The binder covers a two-part surface on its target, a pentapeptide repeat-containing protein: an exposed strand edge flanked by loops, and the face of a nearby helix. Every structure and binding effect described here is computed, not measured.

Target sequence: MNADLRNADLRHANLYRSDLSSANLSDADLRGTNLYGANLRGANLRNADLRDANLREANLHDVDLRSSHLSGADLYCVDLSTVNLRNTDLRGVDLSSAELPESTFIIVGEKYFISISHGEYVQVGCQLHTIAKWRQFTKQEIANLGGDSILEFHHRLMKIIDFYCKDGECIE

Starting binder, the first lead: QSSAYFSDDDVVKIYHRGGRPPVVYKPNAKSKEEALEALRKYAKEKGISDSAVEFVERYINHLYSD

Folding the sequences together gives this model.
Amino acid sequence: MNADLRNADLRHANLYRSDLSSANLSDADLRGTNLYGANLRGANLRNADLRDANLREANLHDVDLRSSHLSGADLYCVDLSTVNLRNTDLRGVDLSSAELPESTFIIVGEKYFISISHGEYVQVGCQLHTIAKWRQFTKQEIANLGGDSILEFHHRLMKIIDFYCKDGECIE
Amino acid sequence: QSSAYFSDDDVVKIYHRGGRPPVVYKPNAKSKEEALEALRKYAKEKGISDSAVEFVERYINHLYSD
């Protein structure tokens, strides 16, 4: 099954238990889509908009979610261990009972939402950059990203990153 | 008695591989000692495993080090 759904408008569609294995859903608008129990194994969801989508019990093995938007998506009890989450917006997701990929940590409740994905990317609020870039930012560059508020948090952010990922290695 | 000392809005939740349920701590402590005390109270109330508490203690010690 190799459906080509690039750029499709599927907002609020009912795709309950659909077979979308190996589908090309890159750049698709899937906001509010019901994907409960859907088979998405091997699907390409690069740059897809999945905000508020229902992904409960979906099969996401080997799915590419790079640069997608998952804010508000329901990922309860989903195995994400083989999913590519690089550059993915995960604000507001509930990951209870979900399994995460290696070197991936989601931190909710700090001053900002923080995610570390694949030991390569860190999201802080709306700012999503590589770890290398976060370590290279000057104080002025940090202030330009979010003013005094993010600058105040920068020291704590670096300590958080270093706890999980230091010297090219991540805990786990 | 309920979990009156911590609500979902009052804690940091850390989701990670193999760490189900999420590891939690209270973020607004002014000192390491306050943060560790809050963790121990929360862990006792919620029955958090010793290994999960030890992980969060290492995290807190790291965050409050110079």

Residues numbered up to 66 are the binder's, and all higher numbers are the target's. The binder's first strand pairs with Ile106 and Val108, while its second helix lies against Lys159, Ile160, Phe163 and Tyr164.

## Mutant 1: F55L, H62K

In the binder's helix, Phe55 rests on Phe163 and Ile171, and His62 lies against Lys159 and Phe163, hydrogen-bonding to the former. The prediction places this mutant below the current lead. Leu55 misses Ile171, and Lys62 loses the hydrogen bonds. Less nonpolar cover or a positive charge beside Lys159 could be responsible.

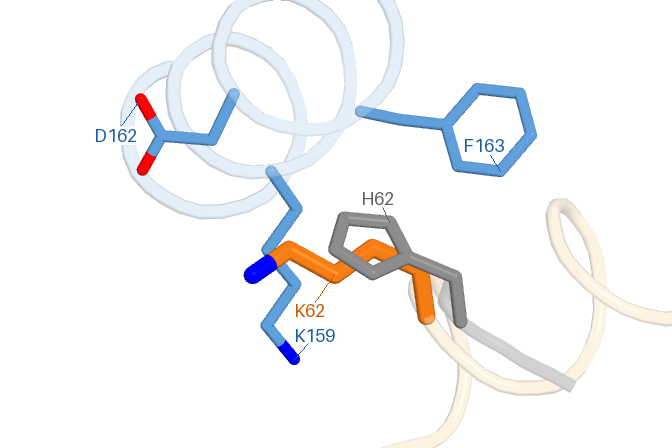
H62K with target Lys159, Asp162 and Phe163, showing the old side chain in gray, the new in orange and the target in blue. In every panel, a dashed line is a polar contact in that particular model; the discussion ignores those that don't recur across predictions.

## Mutant 2: F55H, L63E

Phe55 covers Phe163 and Ile171, while Leu63, two turns along, touches Lys159 and Ile160. The predicted consequence for complex formation is a large loss. No reliable binding arrangement emerges, plausibly because polar groups are costly to bury against this greasy helix face.

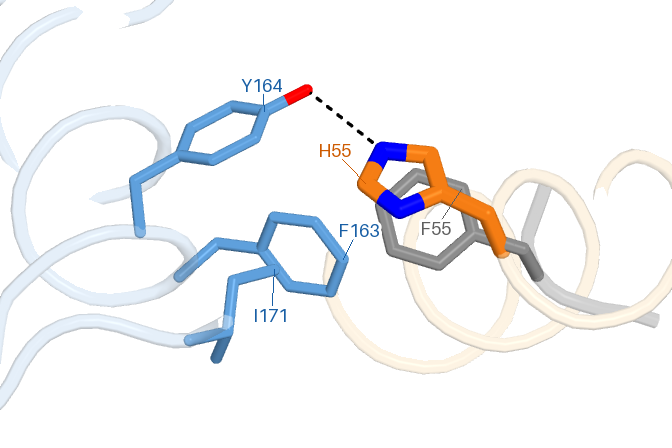
F55H with target Phe163, Tyr164 and Ile171.

## Mutant 3: Y15F, R20F

Tyr15 pairs backbones with Ile106 and touches Leu95; loop residue Arg20 contacts Ser97 and Ala98 and forms a salt bridge with Glu99. Predicted affinity is essentially unaltered. Phe15 keeps the tyrosine's contacts, while Phe20 finds no lasting partner, suggesting the salt bridge is dispensable here.

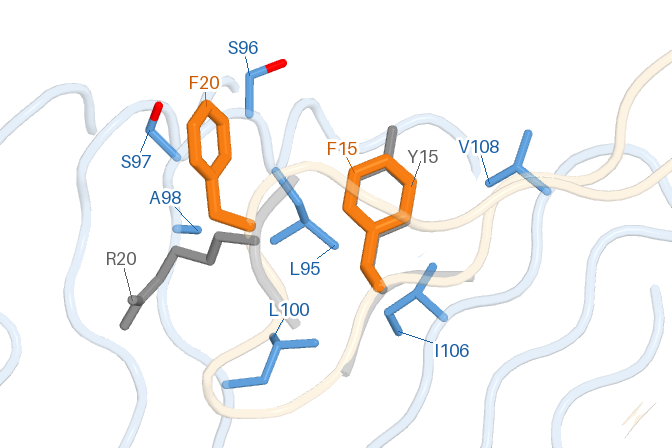
Y15F and R20F with target residues including Leu95, Ser97, Ala98 and Ile106.

## Mutant 4: K13L, H62E

Lys13 bonds backbone to backbone with Val108, and His62 engages Lys159 and Phe163. Set against the current lead, the mutant is predicted to bind less well. Leu13 preserves the pairing, but Glu62 gives up Lys159 and approaches the like-charged Asp162, a possible source of the loss.

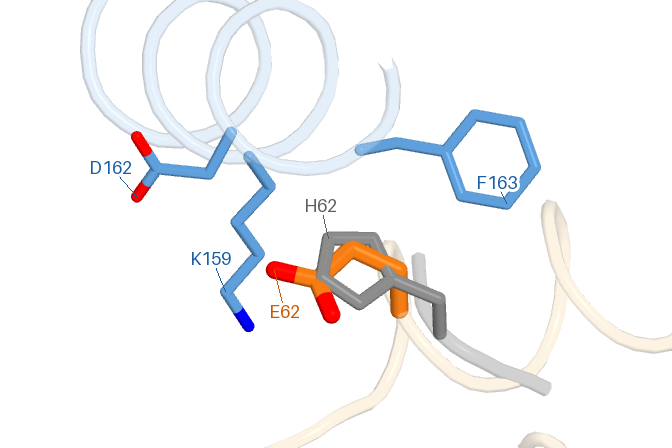
H62E with target Lys159, Asp162 and Phe163.

## Mutant 5: Y25W, S65V

Tyr25, on the second strand, hydrogen-bonds to Glu110, as Ser65 does to Lys159. Modelling puts the pair below the current lead. Trp25 makes no stable contact and Val65 only grazes Lys159. Both swaps remove a hydroxyl, so lost hydrogen bonding is a reasonable explanation.

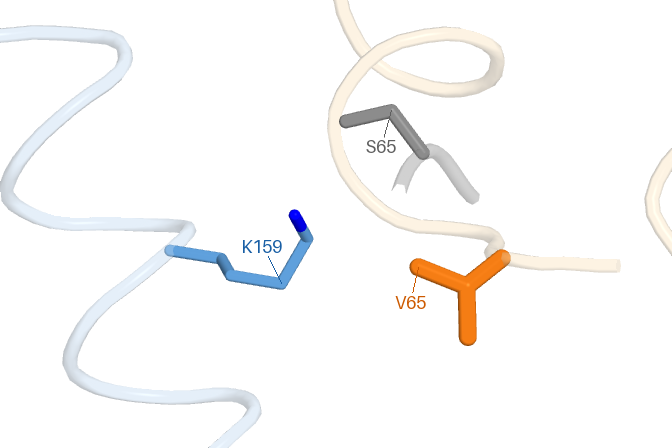
S65V with target Lys159.

## Mutant 6: K13T, R58S

Lys13 pairs with Val108, and helical Arg58 leans on Phe163. The computation finds no real difference in complex formation. Thr13 keeps the backbone bond, Ser58 scarcely reaches Phe163, and Tyr15 slips off Leu95. Neither long side chain seems essential.

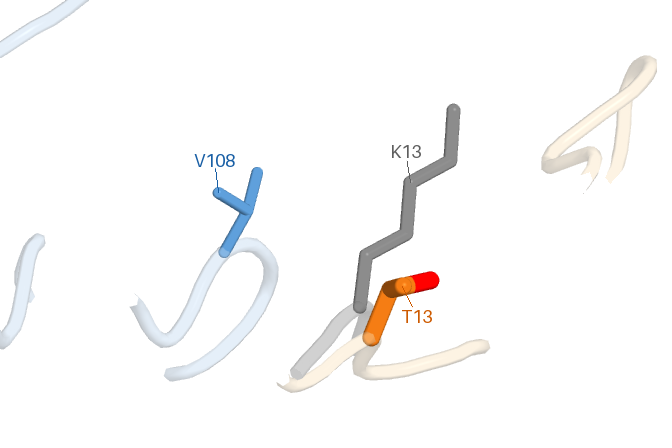
K13T with target Val108.

## Mutant 7: R20K, P27A

Arg20 contacts the Ser97 to Glu99 loop, while Pro27 just brushes Gly109 and Arg156. Predicted affinity improves, and the mutant becomes the current lead. Lys20 retains the Glu99 salt bridge and shifts its hydrogen bond from the Ala98 backbone to that of Ser97; Ala27 hardly touches the target. Either a better fit at position 20 or a freer backbone at 27 might help.

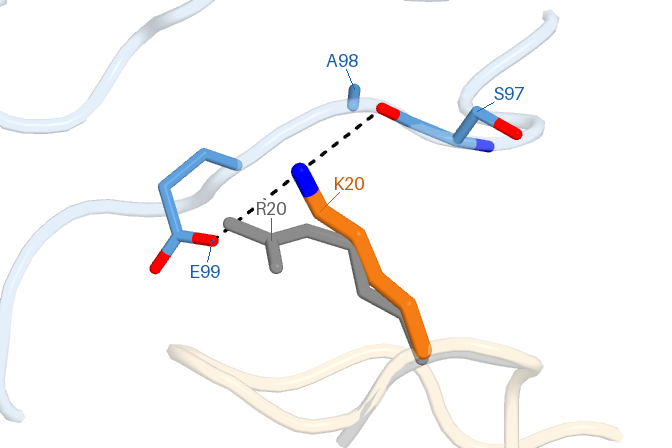
R20K with target Ser97, Ala98 and Glu99.

## Mutant 8: V12A, H16R

At opposite ends of the first strand, Val12 meets Gly109 and Glu110, and His16 meets Phe105. Compared with the current lead, this mutant's predicted binding is superior, so both swaps are kept. Ala12 touches only Gly109, and Arg16 stays on Phe105. Tyr25 and Ala27 now settle against Glu110, and the Ala27 backbone bonds to Arg156, perhaps because the smaller residue 12 makes room.

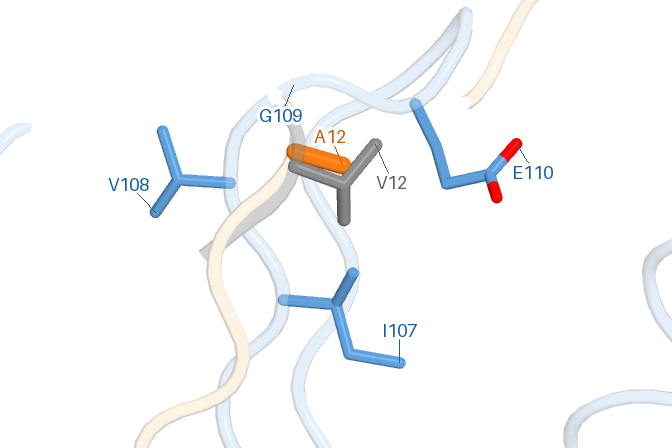
V12A with the target stretch from Ile107 to Glu110.

## Mutant 9: Q1S, L63A

Terminal Gln1 has no regular partner, and Leu63 sits on Lys159 and Ile160. The mutant is predicted to fall below the current lead. Ser1 remains free, Ala63 barely reaches the target helix, and residues 27, 62 and 65 lose backbone hydrogen bonds. Leucine's bulk probably seats this end of the binder.

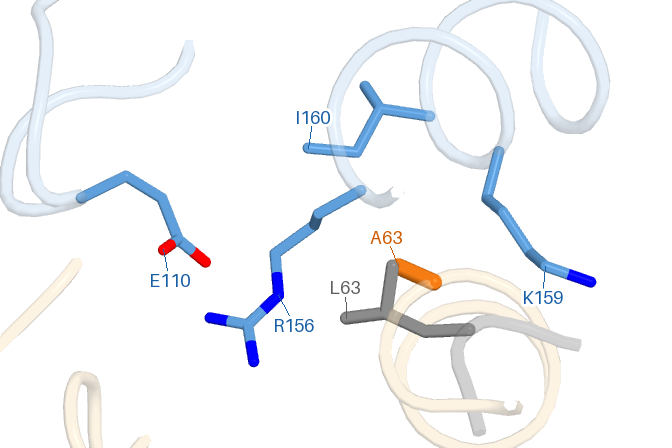
L63A with target Glu110, Arg156, Lys159 and Ile160.

## Mutant 10: K13E, Y25I

Lys13 pairs with Val108; Tyr25 touches Ile107 and hydrogen-bonds to Glu110. Complex formation is expected to change little. Glu13 maintains the pairing despite its reversed charge, and Ile25 only skims Glu110 and Arg156. The tyrosine's bond appears optional, so losing it cannot alone explain mutant 5.

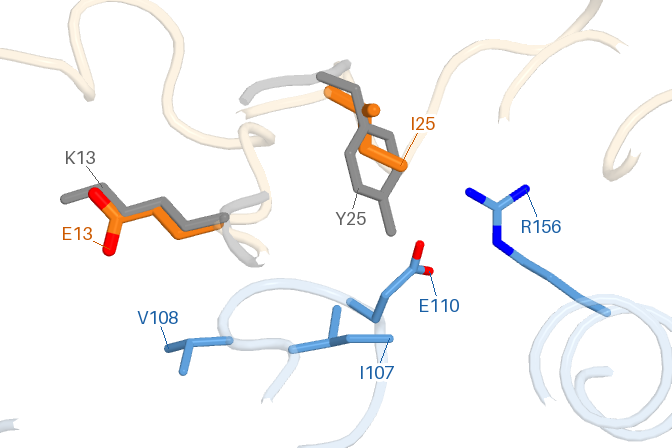
K13E and Y25I with target Ile107, Val108, Glu110 and Arg156.

## Mutant 11: K20M, H62E

Lys20 holds Ser97 and Glu99, and His62 holds Lys159 and Phe163. Computed affinity stays about the same. Met20 disengages and Glu62 again nears Asp162, while Phe55 gains Tyr164 and Tyr59 gains Ile160. That packing may compensate, and the like-charge penalty proposed for mutant 4 is at most context-dependent.

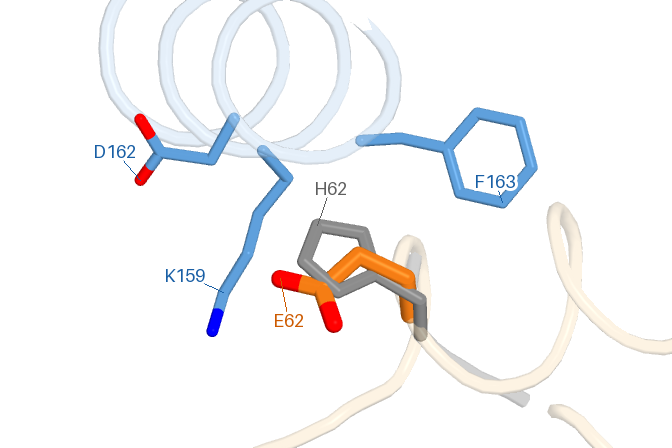
H62E with target Lys159, Asp162 and Phe163.

## Mutant 12: Y15F, R58K

Tyr15 contacts Leu95 and Ile106, and Arg58 contacts Phe163. Beside the current lead, this mutant's predicted binding is far inferior. Lys58 still reaches Phe163, but the binder shifts and residues 12, 13, 15 and 16 lose their hold. Broken strand pairing probably matters, though its cause is unclear: Y15F was tolerated earlier, as was serine at 58.

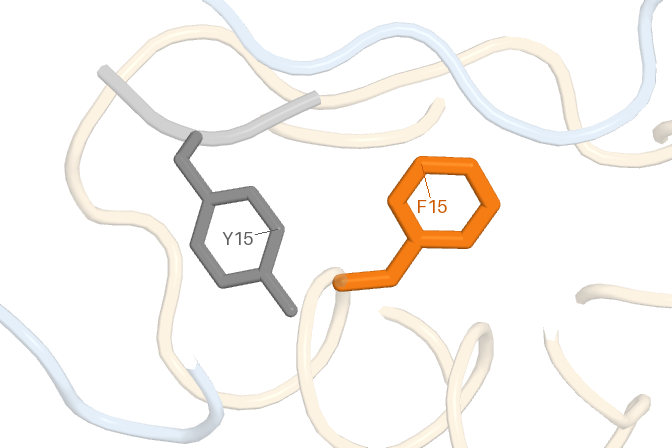
Y15F, with the old binder laid onto the new pose and no target residue near enough to draw.

## Mutant 13: F55Q, Y59S

Phe55 and Tyr59 flank Phe163, also reaching Ile171 and Tyr164 respectively. Modelling places the mutant far below the current lead. Gln55 loses contact, Ser59 keeps only Phe163, and the distant Lys20 salt bridge disappears. Small or polar side chains probably cannot replace the broad nonpolar surface of two rings.

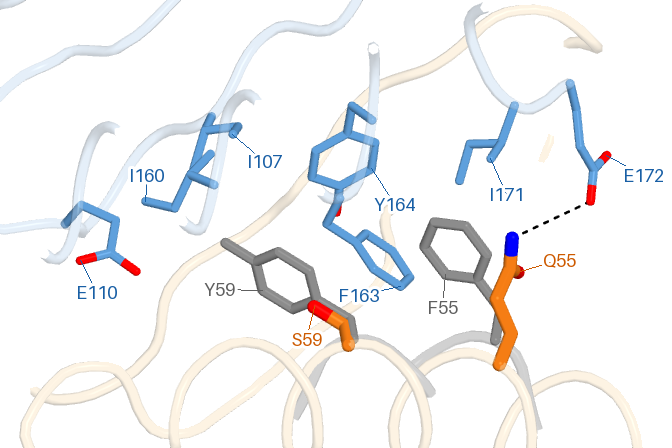
F55Q and Y59S with target residues including Phe163, Tyr164 and Ile171.

## Mutant 14: A12K, H62Y

Ala12 lies against Gly109, and His62 against Lys159 and Phe163. The computed effect on complex formation is a large loss. Tyr62 keeps both partners, but Lys12 has none, and the binder shifts, breaking the pairing with Ile106 and Val108. Crowding at position 12 is a plausible, though unisolated, cause.

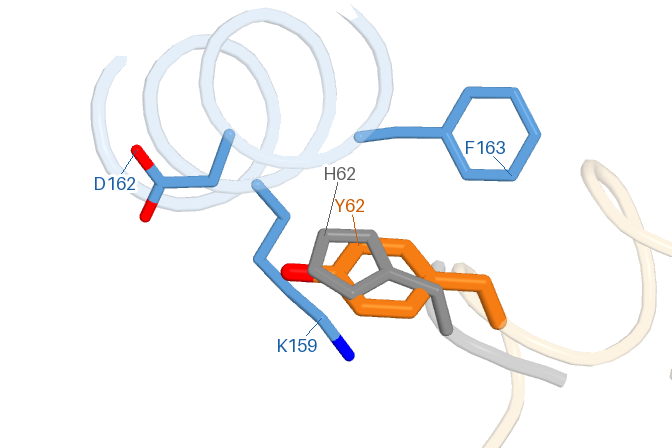
H62Y with target Lys159, Asp162 and Phe163.

## Mutant 15: K13E, H62V

Lys13 bonds to the Val108 backbone, and His62 to Lys159 while touching Phe163. Predicted affinity is roughly unchanged. Glu13 stays paired, Val62 keeps only Phe163, and Tyr59 picks up Ile160. Nonpolar packing may be able to stand in for the histidine's hydrogen bonds.

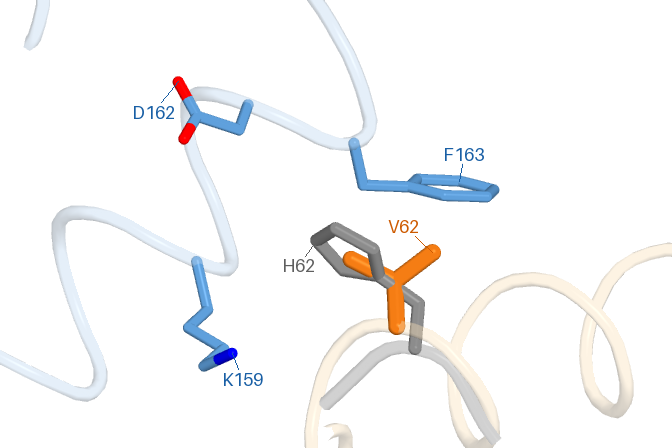
H62V with target Lys159, Asp162 and Phe163.

## Mutant 16: I14F, K20R

Strand residue Ile14 touches Tyr164, and Lys20 engages Ser97 and Glu99. Against the current lead, predicted binding is inferior. The binder adopts a different pose, with Phe14 on Leu95 and Arg20 on Phe105 and Glu172. The ring may fit poorly between strand and helix, or arginine may favor its new partners.

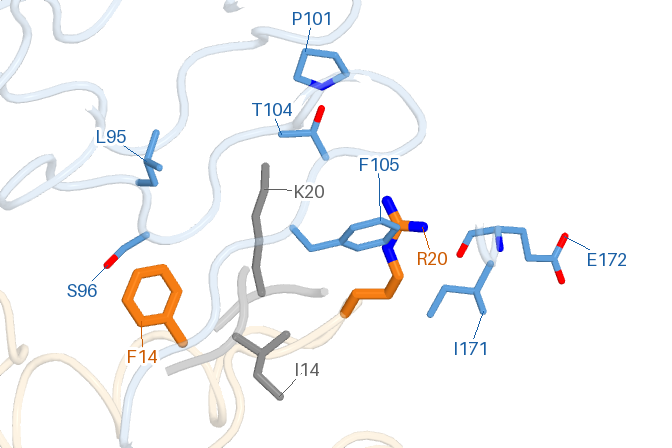
I14F and K20R, with the old binder laid onto the new pose, near target residues including Leu95, Phe105 and Glu172.

## Mutant 17: K26F, V56A

Neither Lys26, in a loop, nor Val56, in the second helix, makes lasting contact with the target. The prediction puts the mutant above the current lead, which it replaces. Phe26 and Ala56 make none either, so contacts do not explain the gain; an effect on the binder's own fold is conceivable.

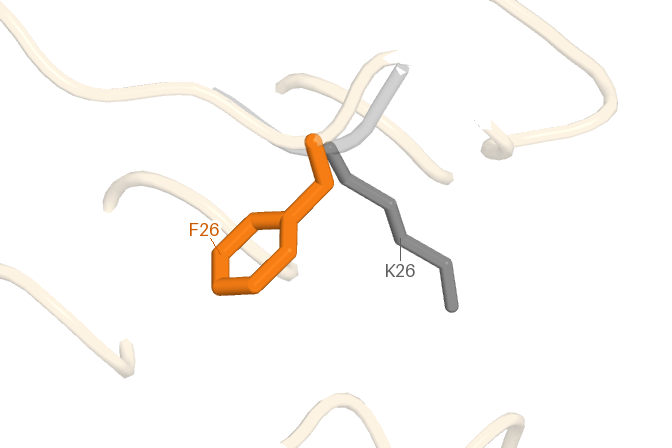
K26F, with no target residue near enough to draw.

## Mutant 18: K13E, K20R

Lys13 pairs with Val108, and Lys20 grips Ser97 and Glu99. The predicted result for complex formation is a large loss. The binder shifts, Glu13 detaches, residues 12, 14 and 15 lose contacts, and Arg20 again moves to Phe105 and Glu172. Since K13E was tolerated twice, suspicion falls on arginine in this background, although it suited the starting pose.

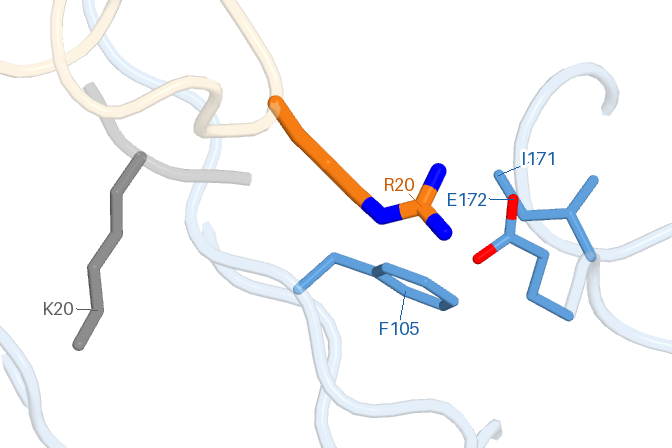
K20R, with the old binder laid onto the new pose, near target Phe105, Ile171 and Glu172.

## What the target wants

The best design is mutant 17, carrying V12A, H16R, R20K, K26F, P27A and V56A. Its interface is modelled with confidence, and its predicted binding is far better than at the start.

Final sequence: QSSAYFSDDDVAKIYRRGGKPPVVYFANAKSKEEALEALRKYAKEKGISDSAVEFAERYINHLYSD

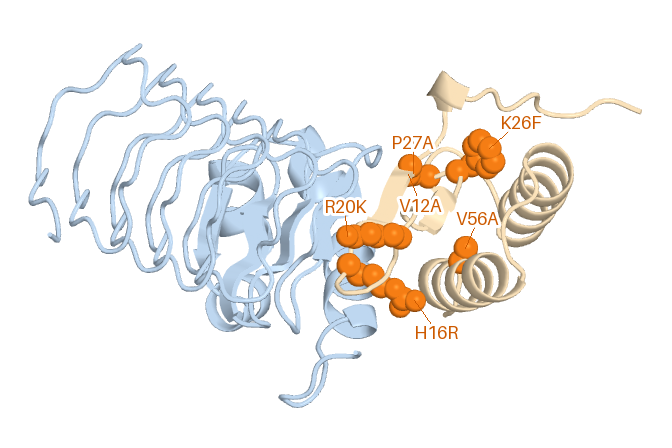
The final complex, with the target pale blue, the binder pale orange and side chains that differ from the start as orange spheres.

The predictions favor a paired strand and a nonpolar helix face. On the strand, binder residues 13 and 15 bond through their backbones to Val108 and Ile106, and position 13 can accept varied side chains. The best design has a small residue at 12, isoleucine at 14 and tyrosine at 15. In the following loop, Arg17 contacts Leu100 to Glu102 but is untested, and lysine at 20 is preferred to arginine, though its salt bridge appears dispensable.

On the helix, the predictions favor aromatic rings at 55 and 59 around Phe163, leucine at 63 against Ile160, and serine at 65 beside Lys159. Positions 58 and 62 are more forgiving, depending on context. They discourage polar or smaller replacements at 55, 59 and 63, and added bulk at 12 or 14. Because every swap came paired with another, these preferences remain inferences.